The target was eL33, a protein of the large ribosomal subunit, from a Candidatus Bathyarchaeota archaeon. Its binding site lay mostly on strands and adjoining loops, where a hydrophobic patch bordered a surface rich in lysine. The binder was an antibody Fv.

Target sequence: MVKEKTEGLTYATVINFRIGLKTQKNNELLLKIPNIEDSSRAAGYIGKKVVCLLGSKKIHGKIVDVHGKNGVVRARFKKGLPGDVVGTKVLVF

Starting design: VH: EVQLQQSGGELAKPGASVKMSCKSSGYTYPIHEDHWAKQAAGAGLEWIGYILQPLGYIAYNAAFKGKATLAADKSSSTAYMAAAALTSEDSAVYYCARRDYYYGDYWGQGTTLTVSS VL: DVLMTQAPLTLPVSLGDQASISCRSSQAVEDGDFDYFLEWYLQKPGQSPALLIYKASNRASGVPDRFSGSGSGTDFTLKISRVEAEDLGVYYCFQDLEFPDTFGGGTKLEIK

Here is the predicted structure of the unmutated complex.
Amino acid sequence: MVKEKTEGLTYATVINFRIGLKTQKNNELLLKIPNIEDSSRAAGYIGKKVVCLLGSKKIHGKIVDVHGKNGVVRARFKKGLPGDVVGTKVLVF
Amino acid sequence: EVQLQQSGGELAKPGASVKMSCKSSGYTYPIHEDHWAKQAAGAGLEWIGYILQPLGYIAYNAAFKGKATLAADKSSSTAYMAAAALTSEDSAVYYCARRDYYYGDYWGQGTTLTVSS
Amino acid sequence: DVLMTQAPLTLPVSLGDQASISCRSSQAVEDGDFDYFLEWYLQKPGQSPALLIYKASNRASGVPDRFSGSGSGTDFTLKISRVEAEDLGVYYCFQDLEFPDTFGGGTKLEIK
């Protein structure tokens, strides 16, 4: 019996902030999802929800686009994230 | 499904410490949350904190920082909560609960802590 | 902290009555995309709490369809269409959008 709450639940690793957008807030991250290595498979994650757990905070966001050809996705969060988020894990729902 | 078995009731003197356990059995999805909650006699539920596995991320309610310490031992499938510098206000039933997003929530039976006056 | 306020504190009913329990949060408990981080629990006398409703309106496995949850934003309601003896106990709402996770103060459903 498959439960809807946890279907597709995994961790992703924060690679970096979105680069090159002077007007963007620090609320967008590039994420690497395990075993997703091309943009076609990464596109299946667009619309999935994400949660960043950093210090004593939950920060909610959503995958909004693919990034490049190597399976990286871009996520937009409700709040800006500090620089020490890079290298940490994000839950993907 | 998961079953959670909590350790037996504790009687403690003021100023002491205790360590409670919550042993899980049955299959659980590898990504899961182990929560702890307090319920003093005649009172409602109060969230203490959780551990998110397998990452090991821990969050505490600020009201319990310095009072409670959460830990887990993956090899024994056991979560722990320690409480220090006990007072009569720490007398309560303490629950562990697992949120396994595939199978839902599971609660232990509770551990009663009584701190003598 | 997100404060969860329940009403009423005590709800006396006759068996077969409809019951309605209110929960208000001090801020919205939703992610901006129609997921509500709002749950309902029942603690029957002498038992551990058990999940009834998740995401404001979804019944947990094994929960009878006489239980329904509704609401959005900061206002949420649990309804029981026909109260049975096994429904007696204390009902809690709970949010897990932001730390610390918080329970409401509880609503005791009891027989008149």
């Amino acid at each position: 019996m498959v439960k809807e709450k946890t279907e597709g639940l995994t961790y992703a690793t924060v690679i970096n902030f979105r680069i090159g957008l002077k007007t963007q807030k620090n609320n967008e991250l590039l994420l690497k999802i395990p075993n997703i290595e091309d943009s076609s498979r990464a596109a299946g994650y667009i619309g999935k929800k994400v949660v960043c757990l950093l210090g004593s905070k939950k920060i909610h966001g959503k995958i909004v686009d693919v990034h490049g050809k190597n399976g990286v996705v871009r996520a937009r969060f409700k709040k800006g994230l500090p620089g020490d988020v890079v290298g940490t894990k994000v839950l993907v729902f | 499904e998961v079953q959670l078995q909590q350790s037996g009731g504790e009687l403690a003197k003021p100023g002491a410490s205790v360590k409670m356990s919550c042993k899980s059995s049955g299959y659980t999805y590898p990504i899961h949350e182990d929560h702890w909650a307090k319920q003093a006699a005649g009172a409602g539920l109060e969230w203490i904190g959780y551990i998110l596995q397998p990452l090991g991320y821990i969050a505490y309610n600020a009201a319990f920082k310095g009072k409670a310490t959460l830990a887990a031992d993956k090899s024994s499938s056991t979560a722990y909560m320690a409480a220090a510098a006990l007072t009569s206000e720490d007398s309560a039933v303490y629950y562990c609960a697992r949120r396994d997003y595939y199978y839902g929530d599971y609660w232990g039976q509770g551990t009663t802590l009584t701190v003598s006056s | 902290d997100v404060l969860m306020t329940q009403a009423p504190l005590t709800l006396p009913v006759s068996l077969g009555d409809q019951a309605s329990i209110s929960c208000r949060s001090s801020q919205a408990v939703e992610d901006g995309d129609f997921d509500y981080f709002l749950e309902w629990y029942l603690q029957k006398p002498g038992q551990s709490p058990a999940l009834l409703i998740y995401k404001a309106s979804n019944r947990a496995s094994g929960v009878p369809d006489r239980f329904s949850g509704s609401g959005s934003g900061t206002d949420f309601t649990l309804k029981i269409s026909r109260v049975e003896a096994e429904d007696l106990g204390v009902y809690y709402c709970f949010q897990d959008l932001e730390f610390p996770d918080t329970f409401g103060g509880g609503t005791k459903l009891e027989i008149k």

All structures and binding outcomes described here were predicted, and none came from experiment. Binder residues are marked HC for the heavy chain or LC for the light chain and numbered sequentially along each, while unmarked residues belong to the target.

In the starting model, HC Ile31, HC Pro54, HC Leu55 and HC Tyr101 covered the patch formed by Leu9, Tyr11, Leu91 and Phe93. LC Asp31, LC Asp33 and LC Asp35 gathered around Lys49, and CDR-L3 ran alongside Lys58 and His60. This was the first working design, and each variant was made from, and compared with, the working design of the moment.

For the HC Y57M/LC L97D variant, predicted affinity fell. Methionine in CDR-H2 still touched Leu53 but could not replace the tyrosine's hydrogen bond to the Gly55 backbone. Aspartate in CDR-L3 formed a salt bridge with Lys78, giving up the leucine's packing and backbone hydrogen bond with His60. The new ion pair apparently did not repay these losses, and neither mutation was kept.

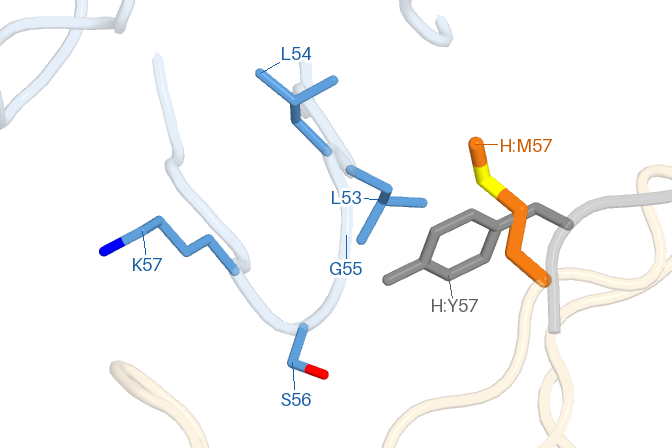
HC Y57M is shown near Leu53 and Gly55, with the old side chain gray, the new one orange and target residues blue. The close-ups each come from a single predicted structure, whose polar contacts are dashed; some don't hold up in repeat predictions, and the text doesn't count them.

With HC L52I/HC Y101F/LC F99A, the binder was expected to bind far less avidly. Previously, HC Leu52 had rested on Leu91, HC Tyr101 on Leu9 and Phe93, and LC Phe99 on Leu53 and the stretch from Ser56 to Lys58. The variant could not be placed reliably on the target, so the loss could not be traced to any one contact.

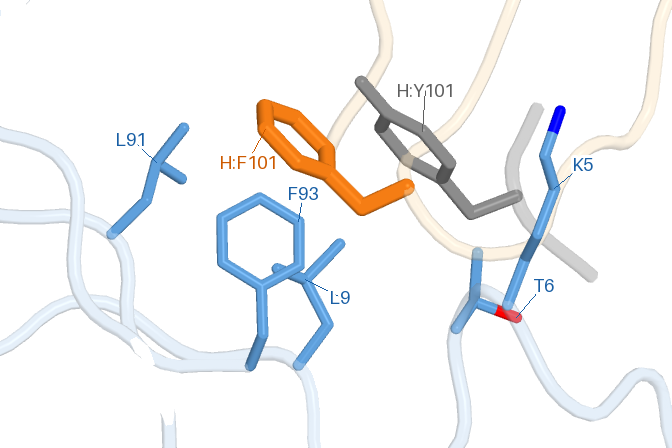
HC Y101F is laid onto the earlier design's pose beside Leu9, Leu91 and Phe93.

In terms of predicted binding, LC E30D/LC G32L was an improvement, and it became the working design. In CDR-L1, the shorter acid kept its backbone hydrogen bond to Lys78 and added a salt bridge. Where glycine had only grazed Lys78, leucine lay against Gly61, Lys62, Arg76, Phe77 and Lys78. Lysine and arginine have long aliphatic stems, which may explain why a nonpolar residue suited this charged region, although the two mutations were not tested separately here.

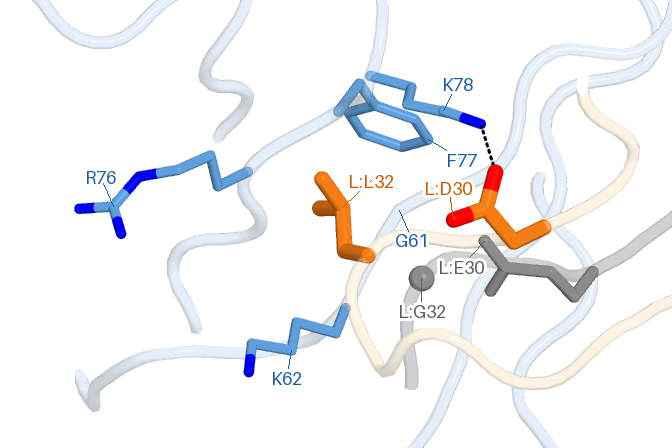
LC G32L and LC E30D are shown with Gly61, Lys62, Arg76, Phe77 and Lys78.

Swapping in HC Y29F/HC L55V/LC D31T gave a much weaker predicted binder. HC Tyr29 had contacted Thr6, HC Leu55 had bridged Tyr11 and Lys89, and LC Asp31 had paired with Lys49. No dependable model of the new complex emerged. Removing a charge and shortening a hydrophobic side chain were plausible costs, but remained conjecture.

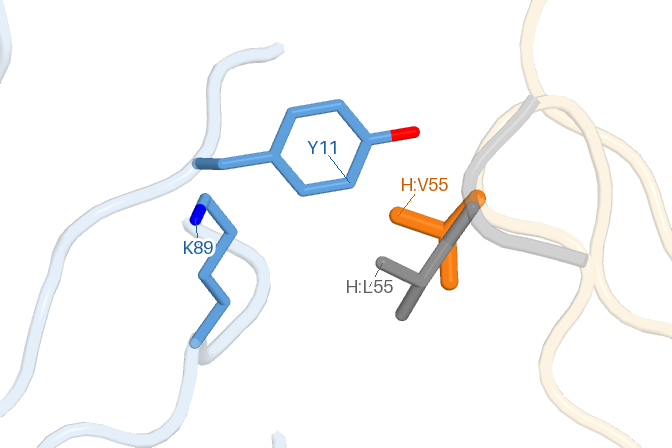
HC L55V is shown with Tyr11 and Lys89.

HC Y50F/HC Y103P/LC F37D rendered the binder far less sticky in the model. The two HC tyrosines had only brushed Leu53 and Lys5, and their replacements made no lasting contact. LC Asp37 exchanged aromatic packing on His60 for a hydrogen bond to it and a salt bridge with Lys49. Meanwhile HC Tyr102 lost its hold on Thr6. The missing ring, or a CDR-H3 constrained by proline, may have outweighed the polar gains.

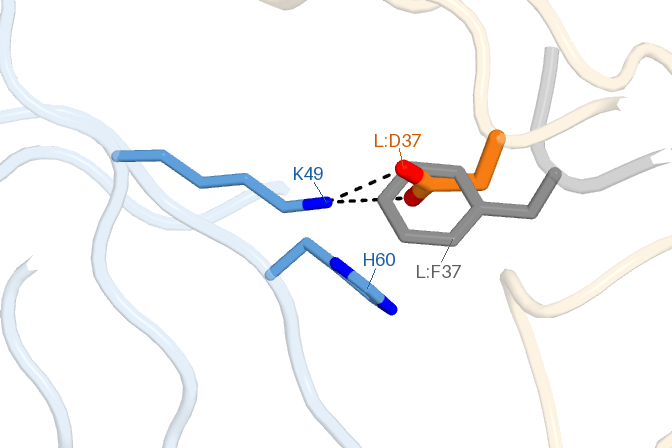
LC F37D is shown with Lys49 and His60.

For HC Y57G/HC Y102E, computed affinity fell sharply. Glycine lost the hydrogen bond to Gly55 and nearly all contact with Leu53. Glutamate in CDR-H3 retained none of the tyrosine's interactions with Lys5, Thr6 and Leu9, and the binder shifted on the target. As with the earlier methionine, removing HC Tyr57 accompanied a decline, which suggested that its ring and hydroxyl were useful.

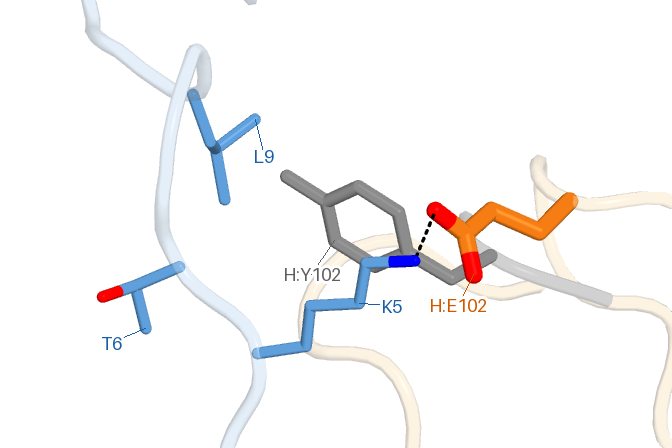
HC Y102E is shown with Lys5, Thr6 and Leu9.

With HC P54R/LC D35E/LC L97N, the binder was predicted to bind less avidly. Arginine abandoned the proline's contact with Tyr11. Glutamate preserved the salt bridge to Lys49, and asparagine the backbone hydrogen bond to His60, but neither packed against its partner as before, and the binding orientation moved. All three positions had thus lost close packing, a likely reason for the decline.

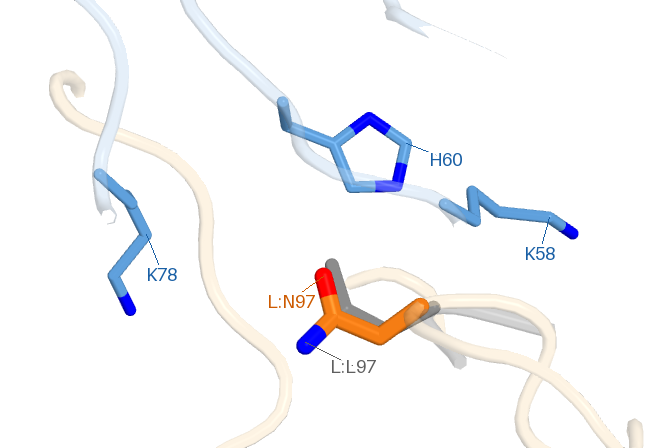
LC L97N is shown with Lys58, His60 and Lys78.

LC F37K/LC F99H was a step backward in modelled binding. Lysine scarcely reached His60, and histidine kept only Lys58 from a set of contacts that had included Leu53 and Lys57. The salt bridge between LC Asp33 and Lys49 also disappeared. A positive charge in the acidic CDR-L1 probably fitted poorly opposite the target's lysines.

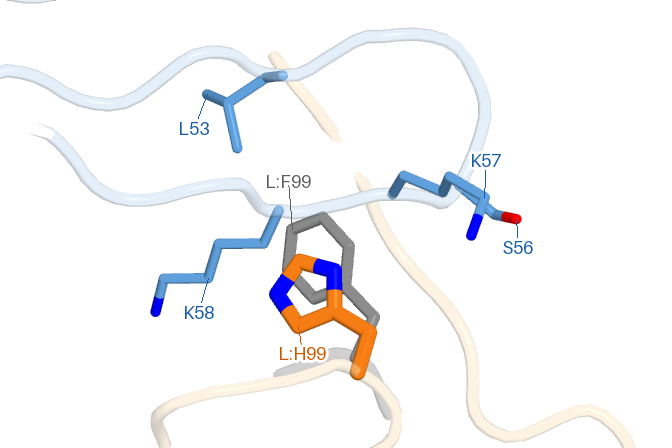
LC F99H is shown with Leu53, Ser56, Lys57 and Lys58.

Once HC L52E/LC L32D was introduced, the antibody ended up a far weaker binder by prediction. HC Leu52 had made only glancing contact with Tyr11 and Leu53, whereas LC Leu32 had been nestled between Lys62 and Lys78. The variant yielded no trustworthy pose. One possible reading was that the site of LC Leu32 needed nonpolar bulk more than a complementary charge.

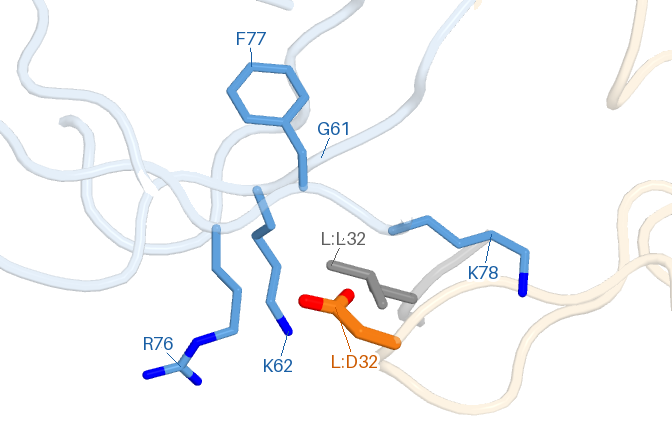
LC L32D is shown with Gly61, Lys62, Arg76, Phe77 and Lys78.

HC L55M/LC D96Y made the modelled binder less sticky toward the target. Methionine settled on Leu91 instead of Tyr11 and Lys89, and both HC Ile31 and HC Pro54 lost contact with Tyr11. LC Tyr96 kept the hydrogen bond to Lys58, which came from the binder's main chain. The uncovering of Tyr11 therefore seemed the likelier cost.

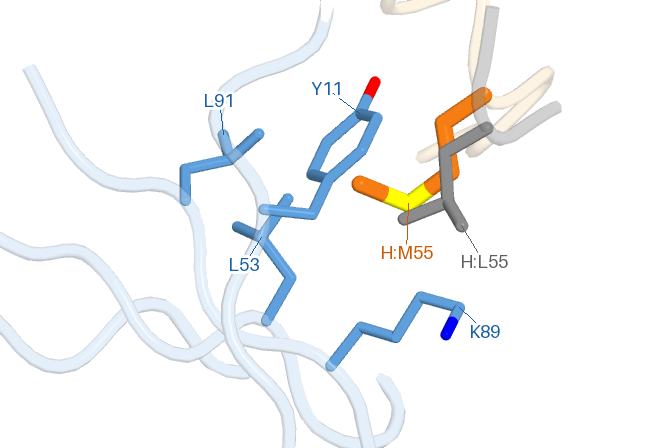
HC L55M is shown with Tyr11, Leu53, Lys89 and Leu91.

For HC L55F/LC D30E, predicted affinity dropped relative to the working design. Phenylalanine touched Tyr11 but no longer Lys89, and HC Ile31 and HC Pro54 again parted from Tyr11, perhaps displaced by the larger ring. Restoring glutamate in CDR-L1 removed the salt bridge to Lys78, consistent with aspartate being the better length for that pairing.

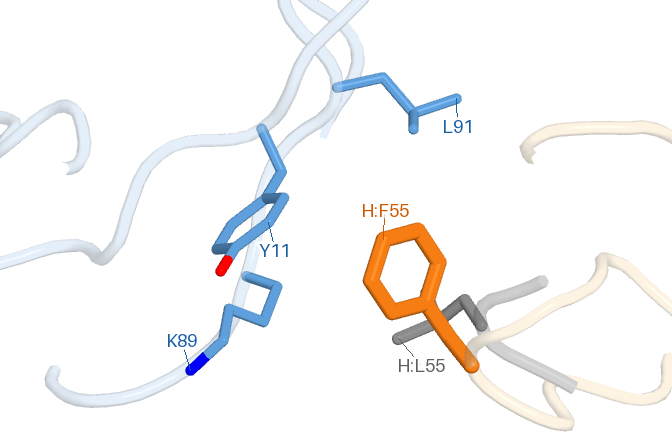
HC L55F is shown with Tyr11, Lys89 and Leu91.

With HC Y50A/LC F99R, the binder was expected to bind much as before, and the working design stayed unchanged. Alanine removed only a marginal contact with Leu53. Arginine lay along Ser56 and Lys58, despite the like charge of the latter. The binder shifted, bringing HC Leu52 onto Leu53 while breaking the hydrogen bond from HC Tyr57 to Gly55 and the salt bridge from LC Asp101 to Lys58. The contacts did not explain why this cost so little.

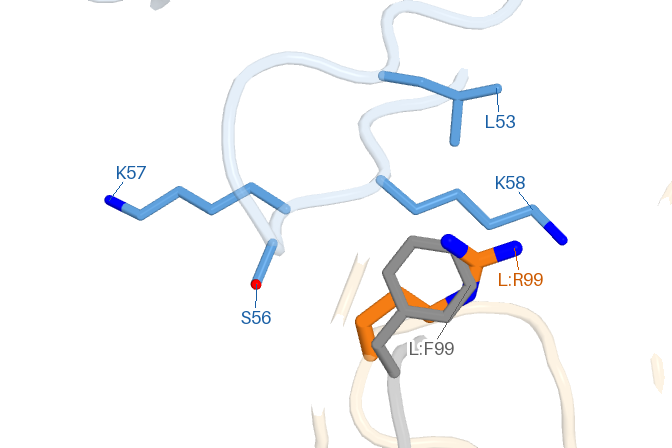
LC F99R is shown with Leu53, Ser56, Lys57 and Lys58.

In terms of computed binding, HC P54F/HC Y102G was an advance, and both mutations were carried forward. Phenylalanine in CDR-H2 reached Leu91 as well as Tyr11, while HC Ile31 and HC Leu55 withdrew from Tyr11. Glycine gave up the tyrosine's hydrogen bonds to the Lys5 and Thr6 backbone and most of its packing, so these appeared dispensable. An aromatic ring on the hydrophobic patch offered a plausible explanation, though a more flexible CDR-H3 could also have contributed.

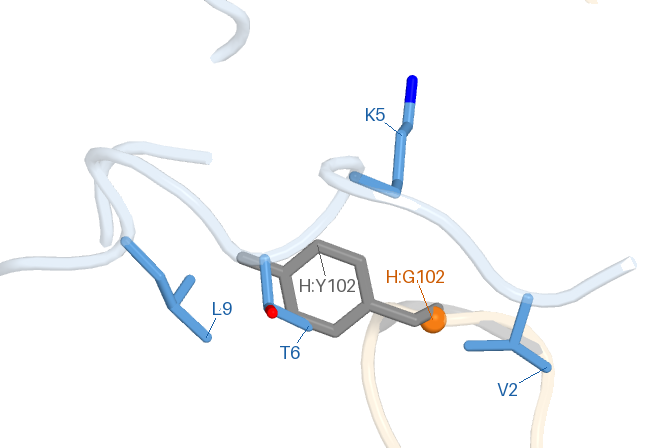
HC Y102G is shown with Val2, Lys5, Thr6 and Leu9.

Swapping in HC I31V/LC F37Y/LC L97Y produced a stronger predicted binder, which became the working design. Valine in CDR-H1 still contacted Leu9 and Leu91. Both tyrosines packed against His60 as their predecessors had, and LC Tyr97 retained the backbone hydrogen bond, while LC Asp101 lost its salt bridge to Lys58. The rings may have enclosed the imidazole more fully, but the nearly unchanged contacts did not account for the gain.

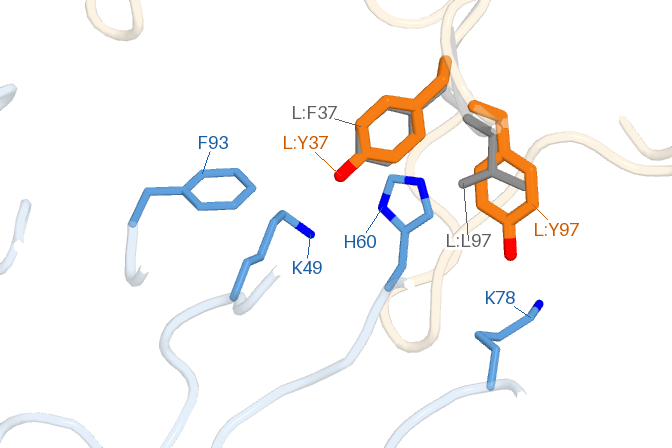
LC L97Y and LC F37Y are shown with Lys49, His60, Lys78 and Phe93.

LC D31Q/LC D33V left the binder much less sticky in the prediction. Both aspartates had formed salt bridges with Lys49, and LC Asp33 another with Lys62. Glutamine made no stable contact, and valine offered only a backbone hydrogen bond to Lys62. Nearby, LC Asp30 lost its hydrogen bond to Lys78 and LC Leu32 its contact with Arg76. Because both mutations neutralized the same loop, the result pointed to charge complementarity as a major support of the interface.

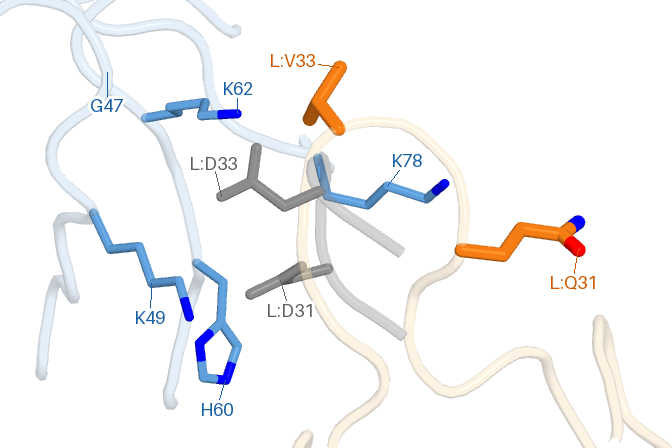
LC D33V and LC D31Q are shown with Lys49, His60, Lys62 and Lys78.

For HC Y27W/HC Y50P/LC Y97I, modelled affinity declined. HC position 27 had no persistent contact before or after, proline lost the tyrosine's faint contacts with Leu53 and Lys58, and isoleucine kept both interactions with His60. The binder nevertheless shifted, separating LC Glu98 from Lys79 and HC Phe54 from Thr10. Backbone strain from proline or the smaller surface of isoleucine could have been responsible.

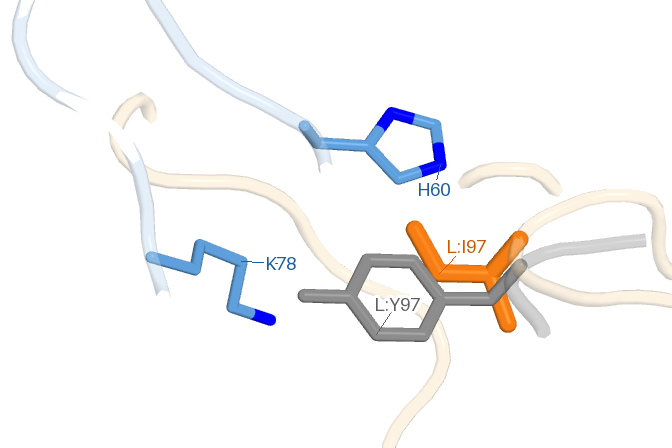
LC Y97I is shown with His60 and Lys78.

With HC Y101T/LC Y97R, the binder was predicted to bind far less avidly. HC Tyr101 had spanned Leu9, Leu91 and Phe93, whereas the small threonine reached only Gly8, and HC Phe54 also came away from Thr10 and Leu91. Arginine maintained the interactions with His60 but placed a positive charge near Lys78. Lost hydrophobic cover and electrostatic repulsion may both have counted.

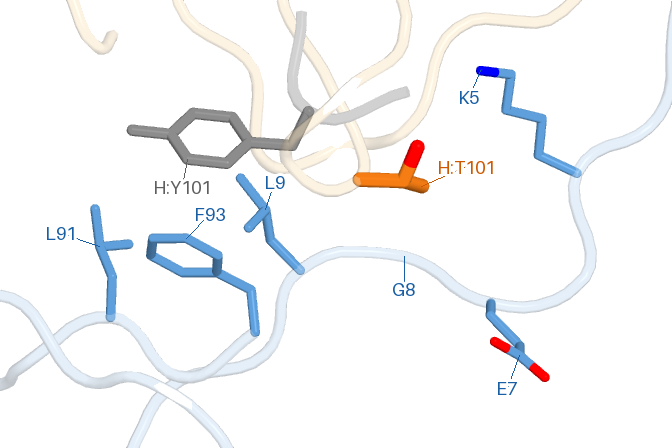
HC Y101T is shown with Gly8, Leu9, Leu91 and Phe93.

The best design overall combined HC I31V/HC P54F/HC Y102G with LC E30D/LC G32L/LC F37Y/LC L97Y. It was predicted to bind far better than the starting design, and its interface was modelled with confidence.

Final design: VH: EVQLQQSGGELAKPGASVKMSCKSSGYTYPVHEDHWAKQAAGAGLEWIGYILQFLGYIAYNAAFKGKATLAADKSSSTAYMAAAALTSEDSAVYYCARRDYGYGDYWGQGTTLTVSS VL: DVLMTQAPLTLPVSLGDQASISCRSSQAVDDLDFDYYLEWYLQKPGQSPALLIYKASNRASGVPDRFSGSGSGTDFTLKISRVEAEDLGVYYCFQDYEFPDTFGGGTKLEIK

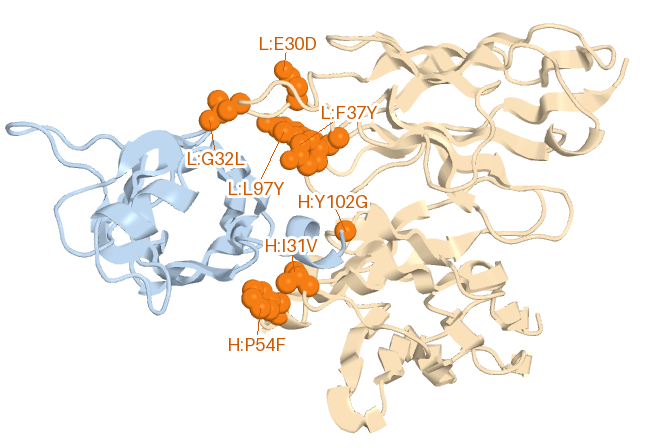
The final complex is shown with the target pale blue, the binder pale orange and the side chains that differ from the start as orange spheres.

The predictions favored a binder that met each half of the site with matching chemistry, although the evidence for individual positions came from combined mutations. Over Leu9, Tyr11, Leu91 and Phe93, they favored aromatic rings at HC 54 and HC 101, a small branched side chain at HC 31, and leucine at HC 55 in preference to valine, methionine or phenylalanine. Tyrosine at HC 57 suited the adjoining Leu53 and Gly55. Opposite Lys49, Lys62 and Lys78, they favored aspartates at LC 30, 31, 33 and 35 around a leucine at LC 32, with tyrosines at LC 37 and LC 97 against His60.

There was some latitude at HC 102, where the best design carried glycine, and at LC 99, where arginine was tolerated in one variant. The changes to avoid, on these predictions, were neutralizing the acidic CDR-L1, shrinking the tyrosines at HC 57 or HC 101, and placing charge of either sign where a side chain packed closely at LC 32, LC 37, LC 97 or HC 54, even when a salt bridge was within reach.